# Nanobody substitutions against a Streptomyces HTH iclR-type domain-containing protein

The target, an HTH iclR-type domain-containing protein from Streptomyces: MSRAVSESGLSRHAVRTWERLAEAGAEGVEVAELTVAVGFRRSTVLGHLKGLAELGLAEDHEGVWRATGPAEGAAAREGVGASAGSVS

The starting nanobody, numbered sequentially: EVQLVESGGGLVKPGGSLRLSCAASGFTLGIYNMAWFRQAPGKEREFVSKINWRGSTEYADSVKGRFTISRDNAKNSLYLQMNSLRAEDTAVYYCARSNLLRGDKFDIWGQGTLVTVSS

A model of the two together, with the target as the first chain:
Amino acid sequence: MSRAVSESGLSRHAVRTWERLAEAGAEGVEVAELTVAVGFRRSTVLGHLKGLAELGLAEDHEGVWRATGPAEGAAAREGVGASAGSVS
Amino acid sequence: EVQLVESGGGLVKPGGSLRLSCAASGFTLGIYNMAWFRQAPGKEREFVSKINWRGSTEYADSVKGRFTISRDNAKNSLYLQMNSLRAEDTAVYYCARSNLLRGDKFDIWGQGTLVTVSS
Repeated sequence: MSRAVSESGLSRHAVRTWERLAEAGAEGVEVAELTVAVGFRRSTVLGHLKGLAELGLAEDHEGVWRATGPAEGAAAREGVGASAGSVS
Repeated sequence: EVQLVESGGGLVKPGGSLRLSCAASGFTLGIYNMAWFRQAPGKEREFVSKINWRGSTEYADSVKGRFTISRDNAKNSLYLQMNSLRAEDTAVYYCARSNLLRGDKFDIWGQGTLVTVSS
């Protein structure tokens, strides 16, 4: 198995939960809807969400969850030009 | 089964243009940071361009102003428009997907597509 399936200490199922959350967009999604979308038990999804939140990949706003996206790397890949970072 | 498949490479004369495509399967491309890298024979793989999940772009100095990275979320695909090609752009070009916790680390790679710039 390539390093491609081992994602920063997250299980495959936790990554799937994150991906379905991210696909819900900036509006986010309630746990019940996320549970249907991902196909895991509610308790499993809640465990995933707690772990994701501790890693800074998800956040809860009064029962509505949203992904906070992949973390940007440190300075090693900082823009190869100020203009690239500003015009996007 | 997460997969990236590059296409669009070929032989082109200096000054010409090519558009590379990268089709993603098994994941939603638009929620990840995505990048192009290249490797010329006998050289180390080098960064070419990145587009982050919010759409912000970065370019290596050697390609800035000539190459444009883009994506199409409806087609789940990443693109690299390459203009004003030079012999030193000859390389195998790779599409890559970022790691979730380290956006500067890449954990999924395509097989690559060869670009040859020659008269």

All structures and binding effects described here are computed rather than measured.

## T28N

In this model, T28N appears to leave the binder better at binding the target. In CDR1, threonine both hydrogen-bonds to and rests against target E23. Asparagine keeps only the hydrogen bond, and the pose shifts, perhaps because the amide meets the carboxylate at a better angle. The swap enters the parent sequence, the best design so far, on which each step builds.

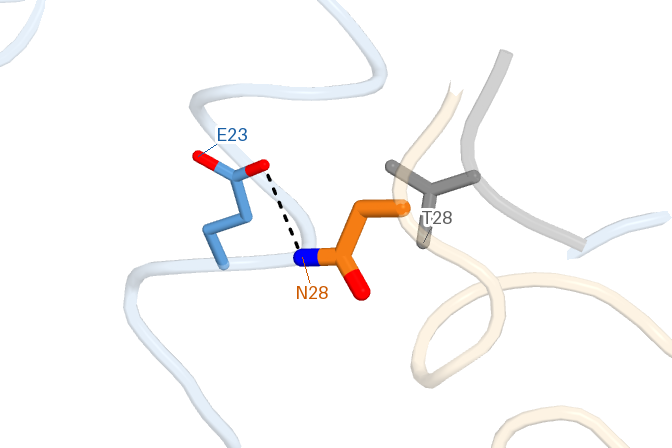
T28N beside target E23, with the old side chain gray, the new one orange and the target blue. Each close-up shows one of several predicted models, with close polar atoms joined by dashes; only those that persist from model to model count as bonds in the text.

## N28K

With N28K, predicted binding comes out weaker than for the parent sequence. Lysine lies against target E23 in an altered pose and replaces the hydrogen bond with a salt bridge. Pairing the charges may not repay the cost of ordering so flexible a side chain. N28 stays.

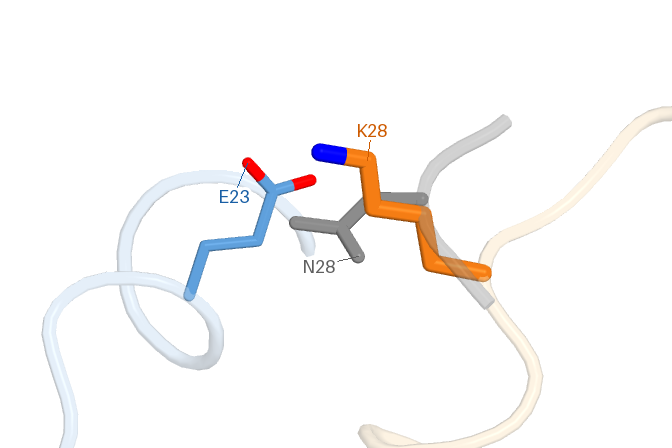
N28K beside target E23.

## R102F

What R102F does to modelled binding is leave it about as is. Either residue at this CDR3 position only grazes target A71. The pose moves and binder R97 gains a salt bridge to target E7, without net benefit, so the swap is not kept.

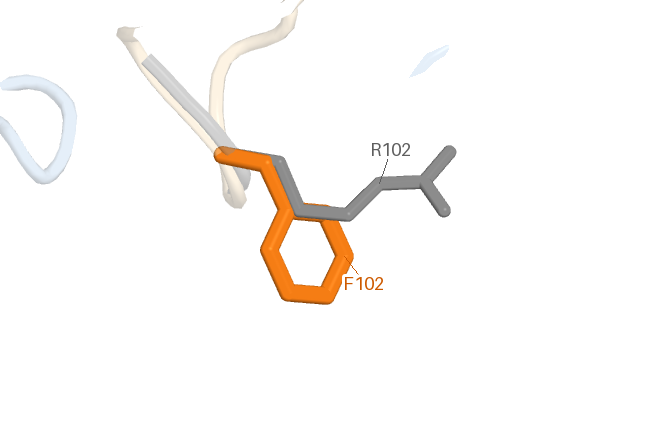
R102F, with the old binder laid onto the new pose.

## I31V

I31V, in essence, sharply reduces predicted binding. The CDR1 isoleucine sits against W18, E19, A22 and E23 on a target helix, whereas the valine variant cannot be placed reliably. Valine is just one carbon smaller, which suggests that a close fit matters here.

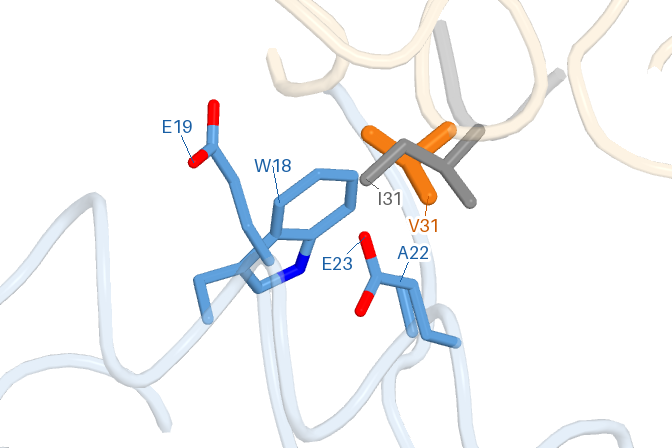
I31V overlaid on the earlier pose, with target W18, E19, A22 and E23.

## W53S and G103A

For W53S with G103A, computed binding deteriorates greatly relative to the parent sequence. W53 in CDR2 covers target A67 through P70, and G103 in CDR3 shares a backbone hydrogen bond with target A71. The variant has no dependable pose. Losing the broad indole ring is a plausible cause, but neither swap is tested alone.

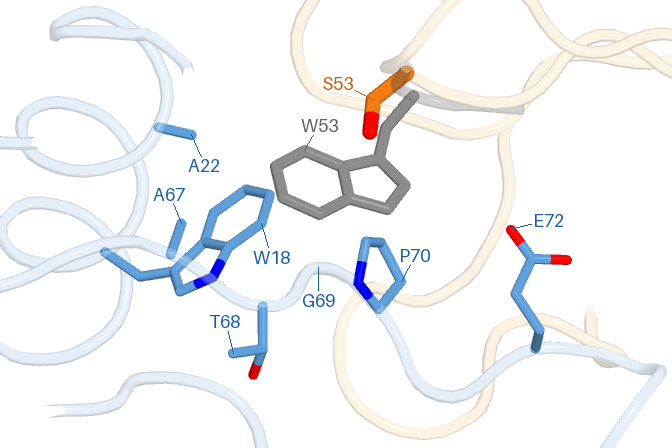
W53S overlaid on the earlier pose, with target W18, A22, A67 to P70 and E72.

## D104Y

D104Y lowers this binder's predicted affinity by a wide margin. The CDR3 aspartate only brushes target A71, E72 and G73, yet with tyrosine no convincing complex emerges. Such light contacts do not explain the loss.

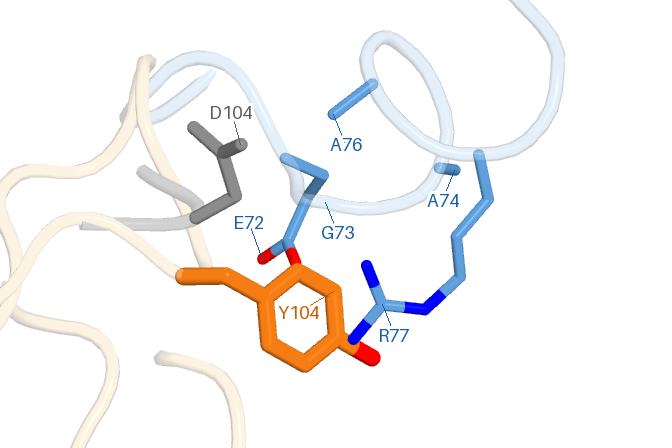
D104Y overlaid on the earlier pose, with target E72 to A74, A76 and R77.

## I31L and L100T

In this model, I31L with L100T appears to leave the binder far worse at binding. In the parent sequence, I31 meets the target helix, while L100 in CDR3 nestles among target V15, W18, L57 and P70 and bonds to the A71 backbone. The variant's placement is uncertain. A small, polar threonine probably suits that hydrophobic patch poorly, though I31L may contribute.

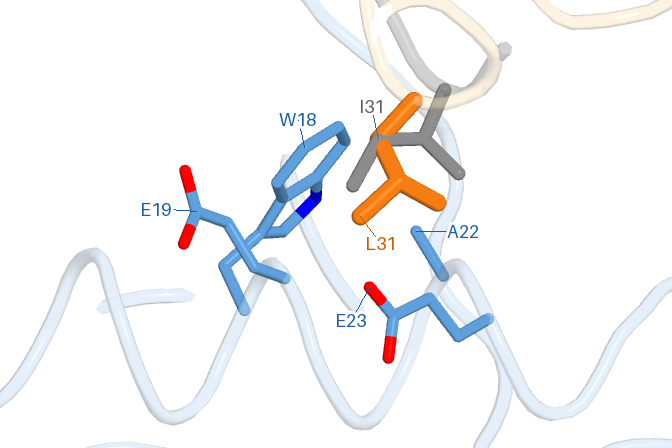
I31L overlaid on the earlier pose, with target W18, E19, A22 and E23.

## I31L and G103N

With I31L and G103N, predicted binding comes out much weaker than for the parent sequence. Leucine retains isoleucine's partners on the helix. Binder N103 leans on target A71 and A75 but lacks glycine's backbone bond, and in the shifted pose binder N33 bonds to the A71 backbone instead. The exchanged bond, leucine's different branching, or both could be responsible.

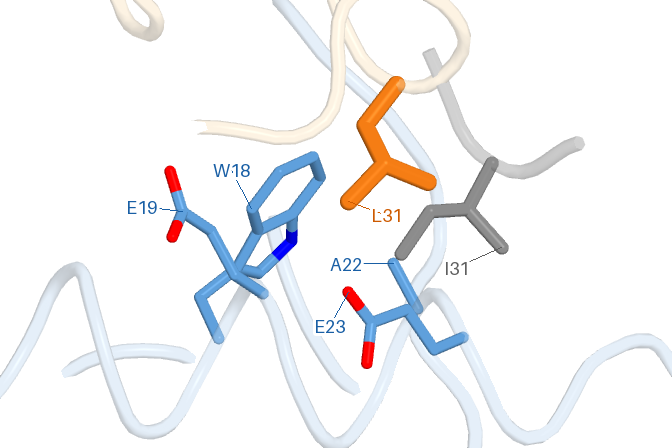
I31L with target W18, E19, A22 and E23.

## L100V and L101T

What L100V and L101T do to modelled binding is weaken it severely. Binder L100 occupies the patch around target W18 and L57, and L101 extends the contact to target S8, L10 and L55. No reliable pose is found for the variant, whose shorter, beta-branched residues may fail to reach this largely nonpolar surface.

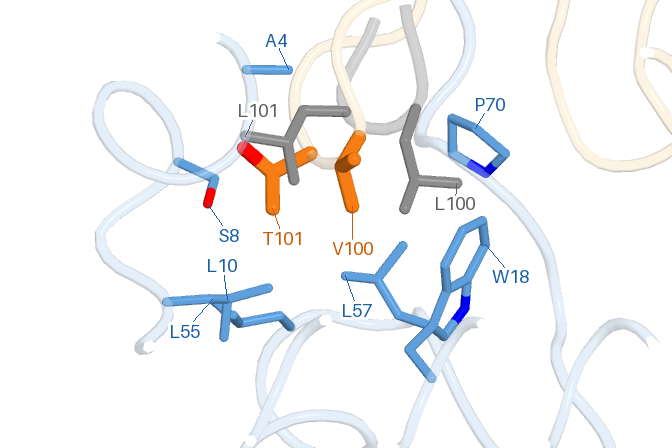
L100V and L101T with target S8, L10, W18, L55, L57 and P70.

## Y32W, E58N and G103P

Together, Y32W, E58N and G103P boost predicted binding. In CDR1, tryptophan preserves tyrosine's contacts with target W18 and E19, including the E19 hydrogen bond. It also reaches target V15, which binder L100 releases as the pose shifts. Proline trades glycine's backbone bond for contact with target A71, E72 and G73, while position 58 in CDR2 has no steady partner before or after.

A larger ring, a stiffer CDR3 and less negative charge facing a glutamate-bearing site could each help, but this step cannot separate them. All three swaps join the parent sequence.

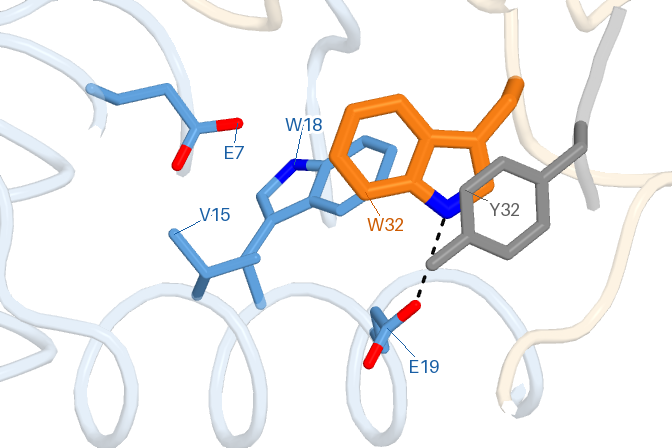
Y32W with target E7, V15, W18 and E19.

## F27Q

For F27Q, computed binding deteriorates markedly relative to the new parent sequence. Phenylalanine only skims target E19, and glutamine makes no lasting contact in the altered pose. That difference seems too small to explain the result; the ring may instead support CDR1 from within.

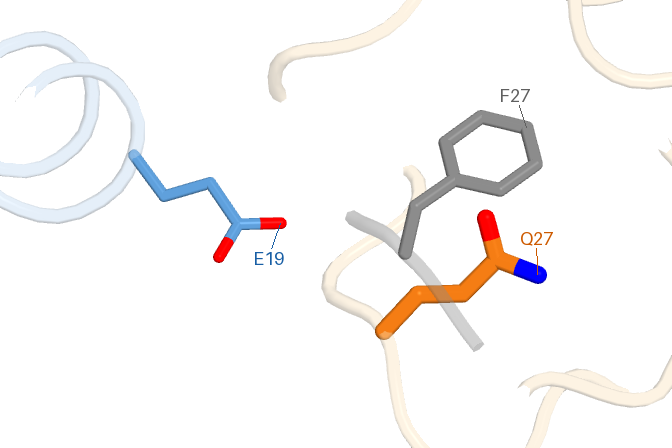
F27Q near target E19.

## D107V

D107V lowers this binder's expected affinity substantially. The CDR3 aspartate has a marginal contact with target A4, and valine has no steady one. As the pose moves, binder L100 regains target V15 and binder P103 meets target P70. These added contacts leave the decline unexplained.

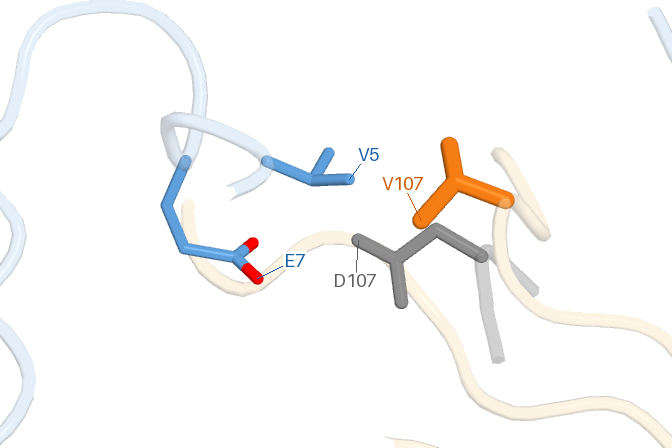
D107V near target V5 and E7.

## D104G and D107I

In this model, D104G with D107I appears to leave the binder much worse at binding. Position 104 has no stable target contact in either form, and position 107 exchanges a faint touch on target A4 for one on E7. In the shifted pose, binder P103 moves from target E72 to P70, and binder N33 loses P70. The aspartates may help to shape CDR3.

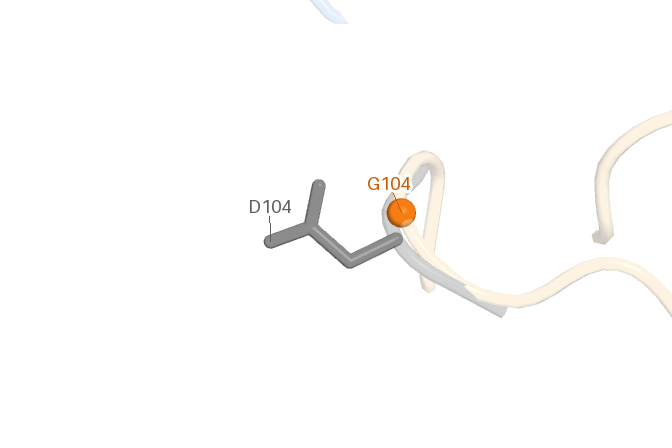
D104G, with the old binder laid onto the new pose.

## N52G and K105Y

With N52G and K105Y, predicted binding comes out stronger than for the parent sequence. Position 52 in CDR2 still only grazes target E72, and tyrosine in CDR3 gives up lysine's contact with target S83. The gains lie elsewhere: binder K50 hydrogen-bonds to the target E72 backbone, and binder W53 reaches target A22 and bonds to the P70 backbone. Binder N33 and P103 lose contact with target P70 and E72, respectively.

Glycine may let its neighbours settle closer, although its effect is not isolated. Both swaps are carried forward.

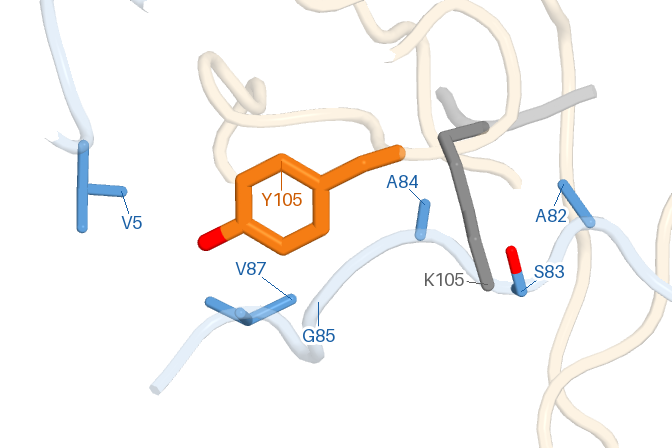
K105Y with target V5, A82 to G85 and V87.

## G52A and N58D

What G52A and N58D do to modelled binding is weaken it greatly. Both CDR2 positions lightly touch target E72 in the parent sequence, and the variant cannot be positioned with confidence. The added methyl group may crowd the loop, or aspartate may repel E72.

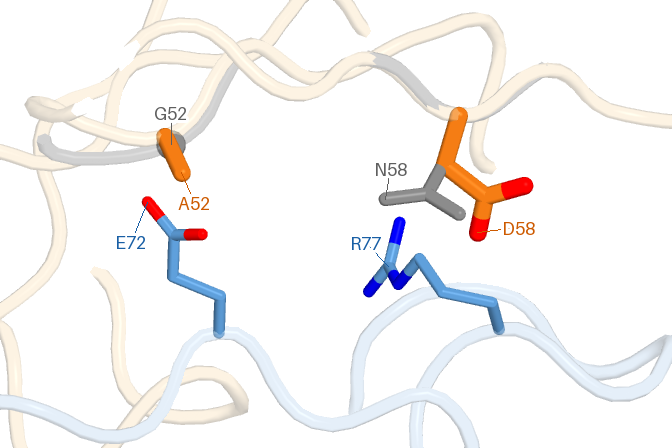
G52A and N58D overlaid on the earlier pose, with target E72 and R77.

## R54S, D104R and F106W

Taken together, R54S, D104R and F106W steeply reduce predicted binding. Binder S54 keeps its backbone bond to target E72 and adds a side-chain bond. In CDR3, W106 gains target E78, and position 104 brushes target A75 instead of A76. Binder W53 gains a bond to target E72 but loses its A22 contact and P70 backbone bond, which may outweigh the additions.

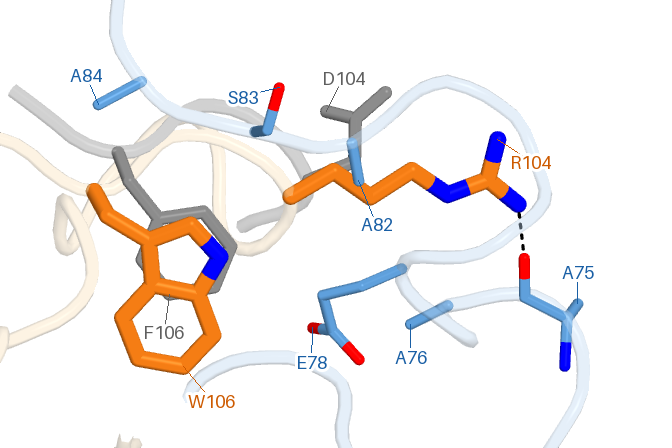
D104R and F106W with target A75, A76, E78 and A82 to A84.

## R54S, F106Y and D107S

For R54S, F106Y and D107S, computed binding deteriorates sharply relative to the parent sequence. Binder S54 again adds a bond to target E72. At two previously unengaged positions, Y106 rests on target A76 and forms backbone bonds with R77 and G79, while S107 skims target G85 and V87. However, binder W53 again loses its bond to target P70, and binder L101 leaves target L10. The shared R54S is a possible cause, but is never tested alone.

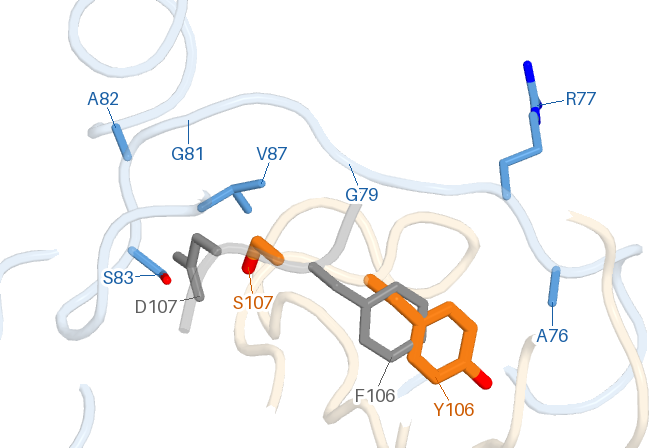
F106Y and D107S with target A76, R77, G79, G81 to S83 and V87.

## The design with T28N, Y32W, N52G, E58N, G103P and K105Y

The best design overall, predicted to bind far better than the start: EVQLVESGGGLVKPGGSLRLSCAASGFNLGIWNMAWFRQAPGKEREFVSKIGWRGSTNYADSVKGRFTISRDNAKNSLYLQMNSLRAEDTAVYYCARSNLLRPDYFDIWGQGTLVTVSS

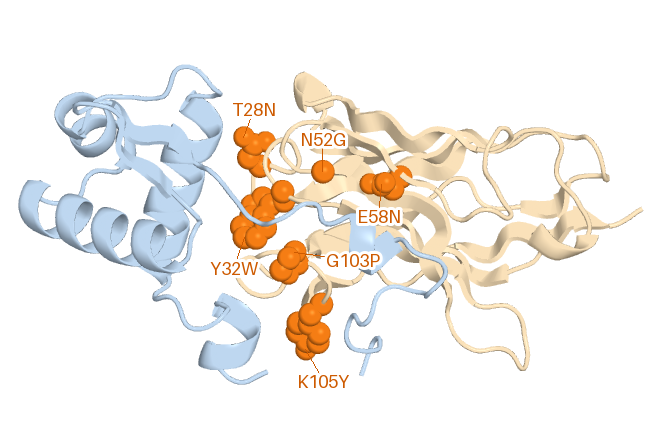
The whole final complex, with the target pale blue, the binder pale orange and side chains that differ from the start as orange spheres.

The predictions favor a binder that holds both the target helix spanning V15 to E23 and the loop around P70 to E72. Along the helix, they prefer a short, neutral hydrogen-bonding residue at binder position 28, isoleucine at 31, and a large aromatic at 32 that can bond to target E19. Binder W53 bridges helix and loop, while leucines at 100 and 101 cover the nonpolar surface of target L10, V15, W18, L55 and L57.

In the confidently modelled final complex, binder P103 lies against target P70 and A71, binder N33 bonds to the A71 backbone, and binder K50, W53, R54 and S56 surround target E72 with hydrogen bonds. Nearby, the favored combination has glycine at 52 and a neutral residue at 58. Framework residues R45, F47 and W109 add contacts with target G85, R77 and V87, respectively.

The predictions disfavor lysine at binder position 28 and variants that shrink 31, 53, 100 or 101, although the last three are changed only alongside other swaps. They also favor retaining binder F27, D104 and D107 despite their sparse contacts, and preserving the central interactions over adding new ones at the edge.